# Mutating a nanobody against a YdhG-like domain-containing protein

The target is a YdhG-like domain-containing protein from unclassified Microbacteriaceae.

Target sequence: MPKPTPESVDAYLAGLDAPHRELMSAILDFALTEFPGTTTTIAWKKPHVKLGSEYVLGLEALTHHLFFHPFSEKIITDFASRLTEYKTGKRSIQIPLGWEFDSELMRDILSARIAQVG

Starting nanobody, numbered sequentially along the chain: QVQLQESGGGLVQAGSSLRLACAATGSISNISSSGWYRQAPGKQRGMVAIISEFGYAYYADSVKGRFTISRDNAKNTVYLQMNSLKPEDTATYYCHATARDGVNGLSHRVPYWGQGTQVTVSS

Modelled complex:
């Protein structure tokens, strides 16, 4: 059977094992706390952070990491020198489960995305 | 509503340790993370350490390896163990909590703050 759309971000998190749940929860709390006015919702069956109608961040739990999607190829290219230790796609960053949380990097990435949509 | 009460600040010599505590009361089941910020004279208030409701902790670079945040769920209290204190750690330390709040079908976070406790580290 195809997986149902989660009823909420909390429902999505509840279905994860502890390493994924704990890290994703920390990232979501960081975004919502550091950037007032942002909210969370489910879109494309995955957690997202929005500012108004604009998507700021998408997250997905994959087997060995989190998929971190700032919705911007420009951000990935602009931050390339700070992302050398990360696996990246065109618009994505893989966050390993053993990640030492880099609040400065995350703040700067999210600030850049919010500036694009603001 | 969440109420936060700090304790454990003081005046110590460089190299000493202190342990701050922050007790939470009120609507504590909605707390999604809590921790500590600090503000030195003439500076902006900055994050020191945060612990999520699931135990994931992170720190400002300046305190990594010296400070440890922990939580006692039975007492609804968050602790900051501060080792190897430096004069640069001198600041007012504020307990902080972030609570879930749903408005118009959307989920967001509301910050709560304690009144602050002074930590002074003399050389």
């Amino acid at each position: 059977m195809p997986k149902p759309t989660p009823e909420s971000v909390d429902a999505y998190l509840a279905g994860l094992d502890a390493p994924h749940r704990e890290l994703m929860s920390a990232i979501l709390d960081f975004a919502l706390t550091e950037f007032p006015g942002t909210t969370t919702t489910i879109a494309w069956k995955k957690p997202h952070v929005k500012l108004g109608s604009e998507y700021v961040l998408g997250l997905e739990a994959l087997t060995h990491h989190l998929f971190f999607h700032p919705f911007s190829e420009k951000i990935i290219t602009d931050f390339a020198s700070r992302l050398t230790e990360y696996k990246t796609g065109k618009r994505s960053i893989q966050i390993p489960l053993g990640w030492e949380f880099d609040s400065e990097l995350m703040r700067d990435i999210l600030s850049a995305r919010i500036a694009q949509v603001g | 509503q969440v109420q936060l009460q700090e304790s454990g600040g003081g005046l110590v010599q460089a190299g000493s340790s202190l342990r701050l505590a922050c007790a939470a009361t009120g609507s504590i089941s909605n707390i999604s993370s809590s921790g500590w910020y600090r503000q030195a004279p003439g500076k902006q208030r900055g994050m020191v350490a945060i612990i999520s409701e699931f135990g994931y902790a992170y720190y400002a670079d300046s305190v990594k390896g010296r400070f440890t945040i922990s939580r006692d769920n039975a007492k609804n209290t968050v602790y900051l163990q501060m080792n190897s204190l430096k004069p640069e750690d001198t600041a007012t330390y504020y307990c902080h909590a972030t609570a879930r709040d749903g408005v118009n079908g959307l989920s967001h976070r509301v910050p709560y703050w304690g009144q602050g406790t002074q930590v002074t580290v003399s050389s």

All structures and binding changes described here are computational predictions, unconfirmed by measurement.

1. The first variant combines S33G and V103L with F54Y. In the starting binder, our first baseline, S33 in CDR1 rests against target D29, F54 in CDR2 lies on target R21, E22 and S25, and V103 in CDR3 has no steady partner. Under these mutations, predicted affinity moves downward. The pose shifts, G33 only grazes D29, Y54 loses S25, and binder S32 and Y56 lose their hydrogen bonds to the target. These losses may explain the decline, though no single mutation can be blamed.

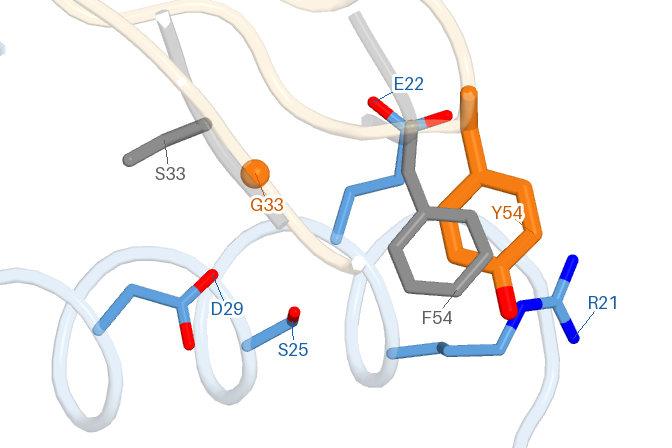
F54Y and S33G near target R21, E22, S25 and D29, with old side chains in gray, new ones in orange and target residues in blue. Each close-up shows one of several predicted models, with close polar atoms joined by dashes; only those that persist from model to model count as bonds in the text.

2. Y56M and Y58W alter CDR2. Binder Y56 touches target E22, L23, A26 and F101 and hydrogen-bonds to the W99 backbone, while Y58 touches target F30 and F101. With both mutations in place, predicted binding is stronger, and this variant becomes the baseline. The pose shifts: W58 now covers E22, L23, A26 and F101, and M56 keeps only E22. The broad indole ring probably suits this largely hydrophobic patch, with methionine perhaps making room for it.

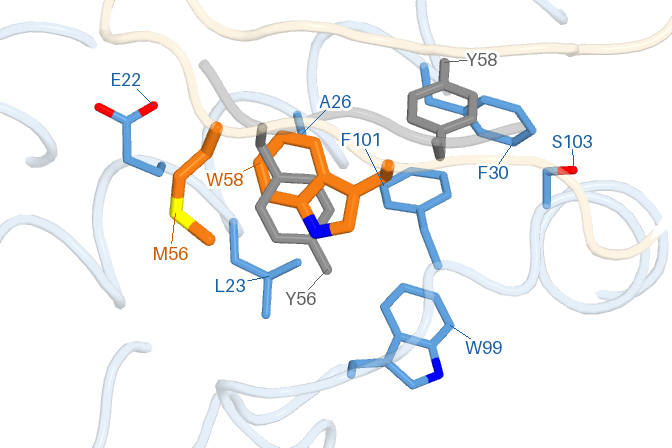
Y56M and Y58W with target E22, L23, A26, F30, W99 and F101.

3. S33A, F54L and P111S span all three binding loops. Binder S33 now hydrogen-bonds to target D29, F54 leans on target E22, and P111 meets target L32. The predicted effect on binding is strongly negative, so the baseline stays. The complex cannot be modelled reliably. Losing the serine hydroxyl or the rigid proline could matter, but the three mutations cannot be separated.

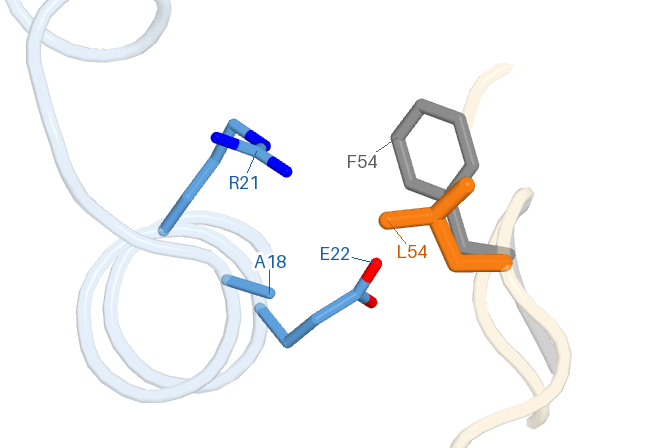
F54L beside target A18, R21 and E22.

4. R100Y replaces a CDR3 arginine that lies against target D10 and forms a salt bridge with it. Under this mutation, computed affinity falls sharply, and the arginine is kept. No dependable binding arrangement emerges. Tyrosine has no positive charge to offer the aspartate, which suggests that this charge pair helps anchor the loop.

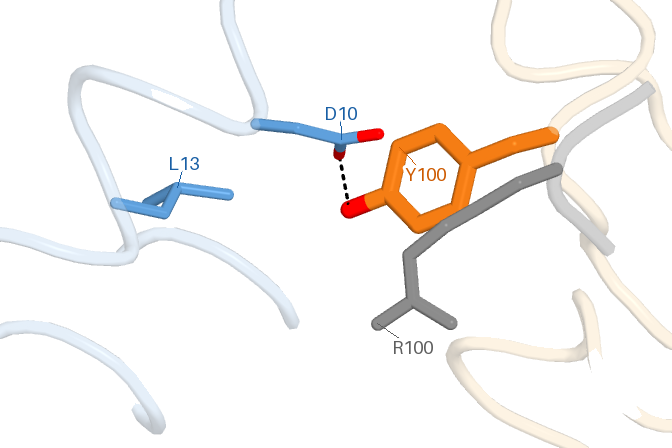
R100Y with target D10 and L13.

5. Y59M changes a CDR2 residue that only brushes target F101. With it in place, predicted binding is about the same as for the baseline, which is retained. M59 has no steady target contact, so the tyrosine probably contributes little directly.

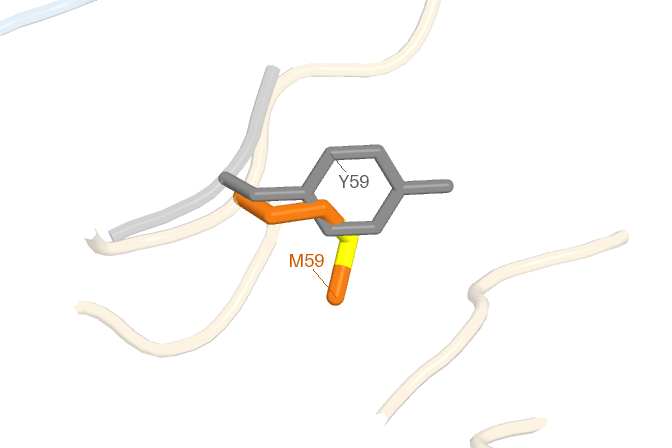
Y59M, with no target residue close enough to be drawn.

6. F54G removes the binder's phenyl ring that leans on target E22. The predicted effect on binding is positive, and the variant becomes the baseline. The backbone of G54 now hydrogen-bonds to E22. A greasy ring is a mediocre partner for a carboxylate, and glycine probably lets the loop bring a polar backbone group up to it instead.

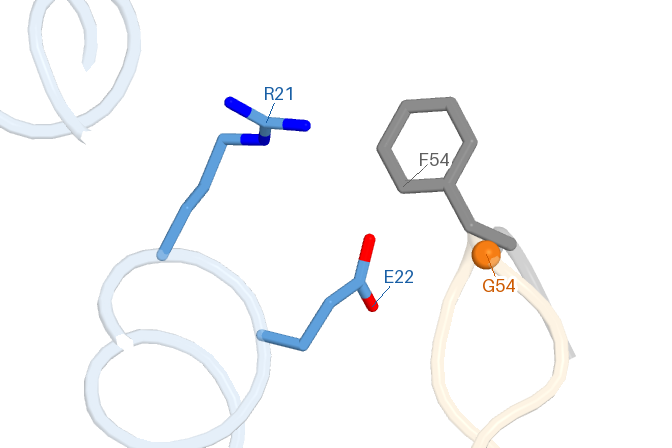
F54G next to target R21 and E22.

7. S33W and S52E replace two binder serines, which hydrogen-bond to target D29 and E22, respectively. Under this pair, predicted affinity drops steeply, and neither mutation is kept. The binder cannot be placed with any certainty. Tryptophan may be too bulky beside D29, and a glutamate would be expected to repel E22; either could be responsible.

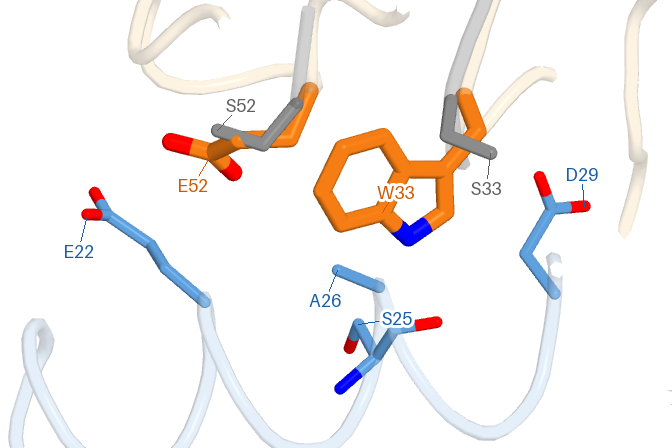
S33W and S52E with target E22, S25, A26 and D29.

8. S32T, S52V and S107H each replace a hydrogen-bonding serine: binder S32 pairs with target D29, S52 with E22, and S107, in CDR3, with D10. With these in place, modelled binding is stronger, and all three enter the baseline. T32 keeps the D29 bond, V52 nestles against E22 and A26, and H107 has no steady contact. Binder I50 moves from target F101 to A26, M56 takes over the backbone bond to E22 from G54, and W58 gains a hydrogen bond to the target's W99 backbone. A snugger fit of CDR2 on the helix is a plausible cause, though the credit belongs to the group.

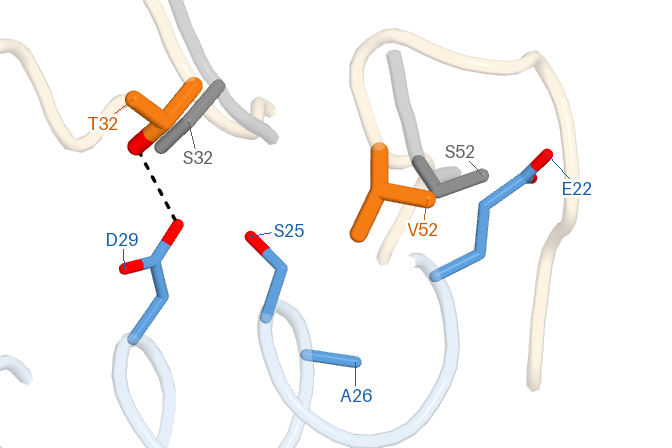
S32T and S52V with target E22, S25, A26 and D29.

9. W58Y restores the starting tyrosine where the binder's tryptophan covers target E22, L23, A26 and F101 and bonds to the W99 backbone. The predicted effect is strongly negative, so W58 stays. Y58 still reaches L23, A26 and F101 but loses E22 and the hydrogen bond. Binder M56 and K64 also lose hydrogen bonds, to target E22 and E100. This single mutation suggests that both the indole's breadth and its NH group matter.

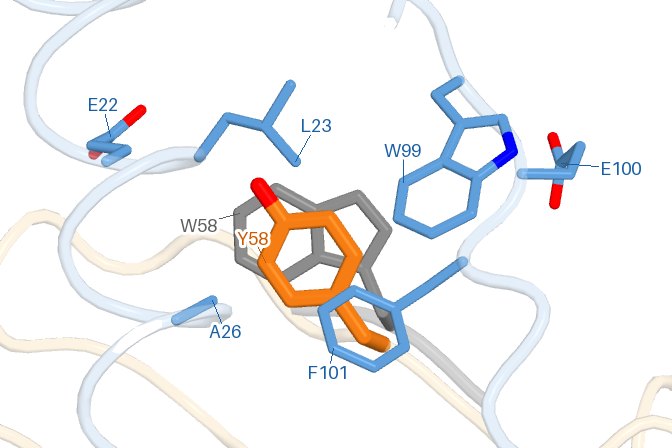
W58Y among target E22, L23, A26, W99, E100 and F101.

10. T32S and R100G alter the binder's hydrogen bond partner for target D29 and its salt bridge partner for target D10. Under them, computed affinity moves downward, and the baseline holds. S32 preserves the D29 bond, but G100 makes no steady contact, and binder K64 loses its bond to the target's E100 backbone. The missing salt bridge is the likelier cause, in keeping with R100Y.

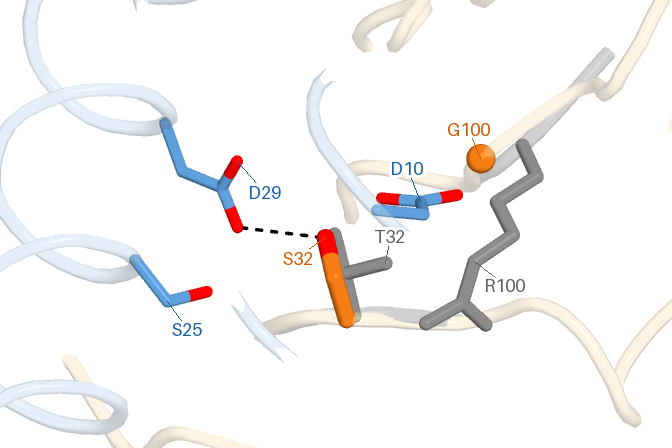
T32S and R100G with target D10, S25 and D29.

11. Y59T comes with T98H. Binder Y59 skims target E100 and F101, while T98 in CDR3 touches target D29 and hydrogen-bonds to target T33. With both mutations in place, predicted binding is weaker, and they are dropped. T59 has no steady partner. H98 touches target D29, L32 and T33 without the hydrogen bond, although binder H96 gains one to T33, and W58 loses contact with E22. Since Y59M was tolerated, crowding by H98 is a reasonable but unproven explanation.

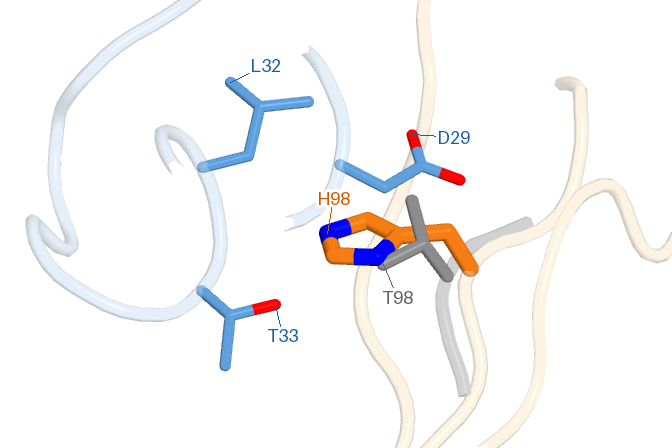
T98H against target D29, L32 and T33.

12. T32R puts a long, positive side chain where the binder's threonine hydrogen-bonds to target D29. The predicted effect is strongly negative, and T32 remains. R32 leaves D29 for a salt bridge with target D10, while binder T98 and K64 lose their hydrogen bonds to target T33 and E100. D10 already pairs with binder R100, so a second arginine may add little while disturbing the fit elsewhere.

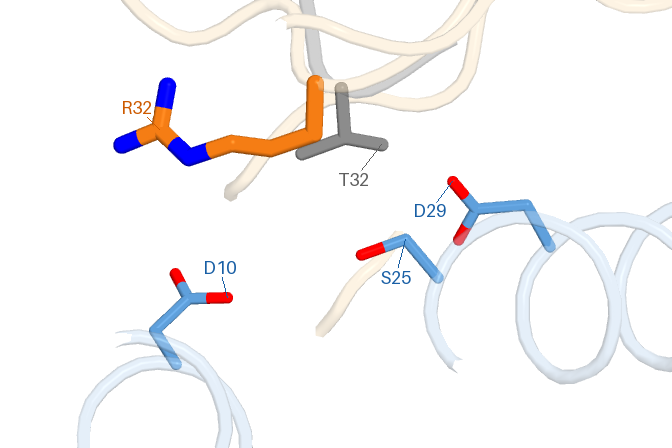
T32R with target D10, S25 and D29.

13. V52L is paired with W58Y. Binder V52 sits on target E22 and A26, and W58 spans the L23 and F101 patch and bonds to the target's W99 backbone. Under this pair, predicted affinity falls a long way, leaving the baseline unchanged. L52 keeps the valine's partners, but Y58 holds only A26 and F101. W58Y alone was already very costly, so we learn little about leucine.

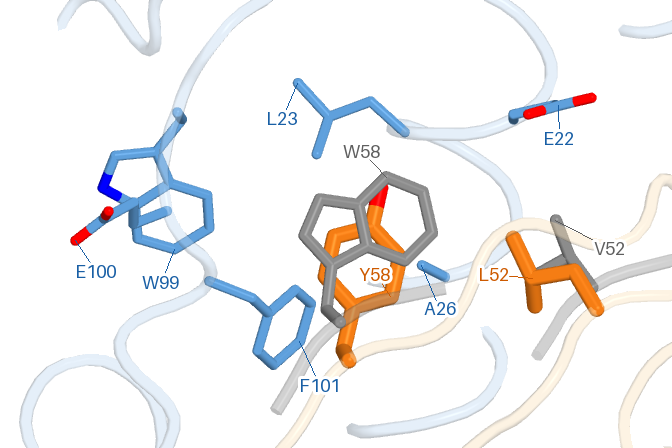
V52L and W58Y with target E22, L23, A26, W99, E100 and F101.

14. T32S, M56R and W58Y come together. Binder T32 bonds to target D29, M56 touches target E22 and bonds to it through the backbone, and W58 covers the neighbouring hydrophobic patch. With these mutations in place, modelled binding is weaker, and none is adopted. S32 keeps its bond, R56 touches E22 with neither a salt bridge nor the backbone bond, and Y58 again loses E22 and W99. The tryptophan's absence probably drives the decline, but the contacts do not clearly explain why it is milder than for W58Y alone.

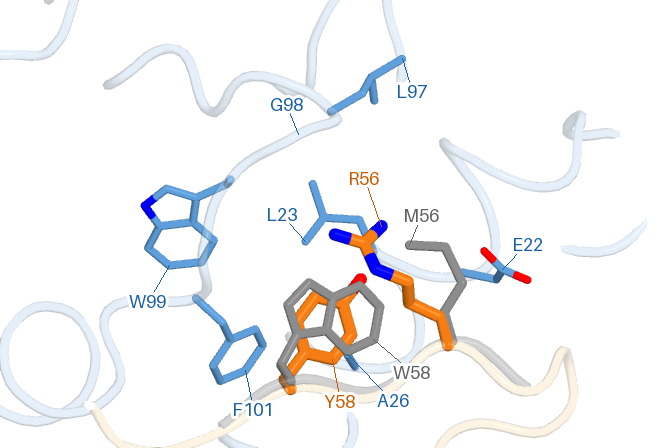
M56R and W58Y with target E22, L23, A26, W99 and F101.

15. T32H and S33H replace the two CDR1 residues that hydrogen-bond to target D29. Their predicted effect is strongly negative, so the baseline stands. H33 keeps its bond, but H32 only grazes D10 and D29. In CDR2, I50 loses target A26, M56 loses its backbone bond to target E22, and W58 loses contact with that same residue. Two rings may be too bulky here, pushing the binder out of register.

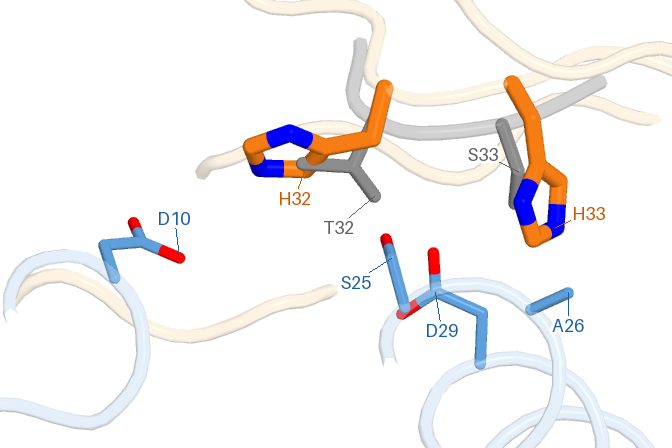
T32H and S33H near target D10, S25, A26 and D29.

16. H108N changes a CDR3 residue in only slight contact with target T39 and T40. Under it, predicted affinity hardly moves, and the baseline is retained. N108 rests against T39 and hydrogen-bonds to both the backbone and side chain of T40. These new bonds may merely replace bonds to water, leaving no net gain.

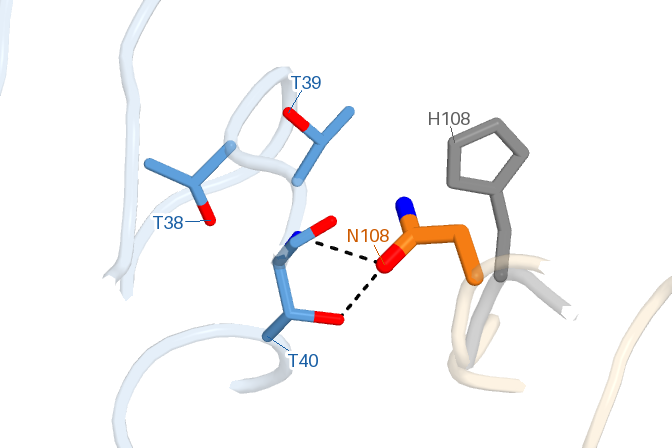
H108N beside target T38, T39 and T40.

The best design overall is variant 8, which carries S32T, S52V, F54G, Y56M, Y58W and S107H. It is predicted to bind far better than the starting nanobody, with a confidently modelled interface.

Final sequence: QVQLQESGGGLVQAGSSLRLACAATGSISNITSSGWYRQAPGKQRGMVAIIVEGGMAWYADSVKGRFTISRDNAKNTVYLQMNSLKPEDTATYYCHATARDGVNGLHHRVPYWGQGTQVTVSS

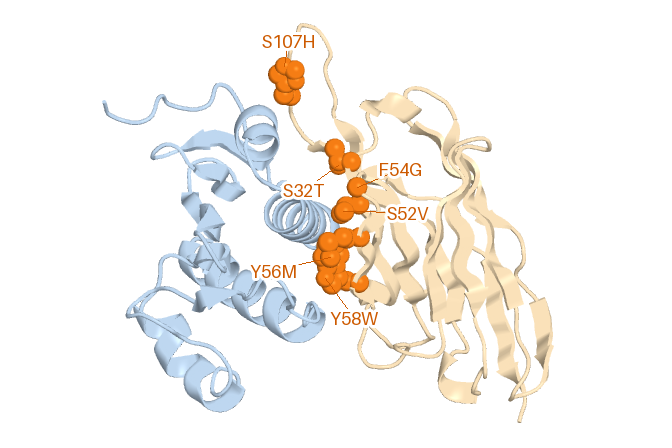
The whole final complex, with the target in pale blue, the binder in pale orange and side chains that differ from the start as orange spheres.

The predictions favor a binder that covers the target's hydrophobic patch at L23, A26 and F101 with tryptophan at position 58, which also hydrogen-bonds to the target's W99 backbone. Beside it, binder I50, V52 and M56 provide nonpolar contact around target E22 and A26, and glycine is preferred to phenylalanine at binder position 54.

For the target's aspartates, the predictions favor small hydroxyl side chains at binder positions 32 and 33, facing D29, and arginine at position 100, facing D10. Binder T98, bonded to target T33, also looks worth keeping. Binder R109 pairs with both aspartates, K64 with target E100, and Y37 with target E34, although these three were never varied.

The choices to avoid are tyrosine at binder position 58, loss of R100, bulky side chains at 32 or 33, and probably an acidic residue facing target E22. The single mutations tried at binder positions 59 and 108 make little predicted difference.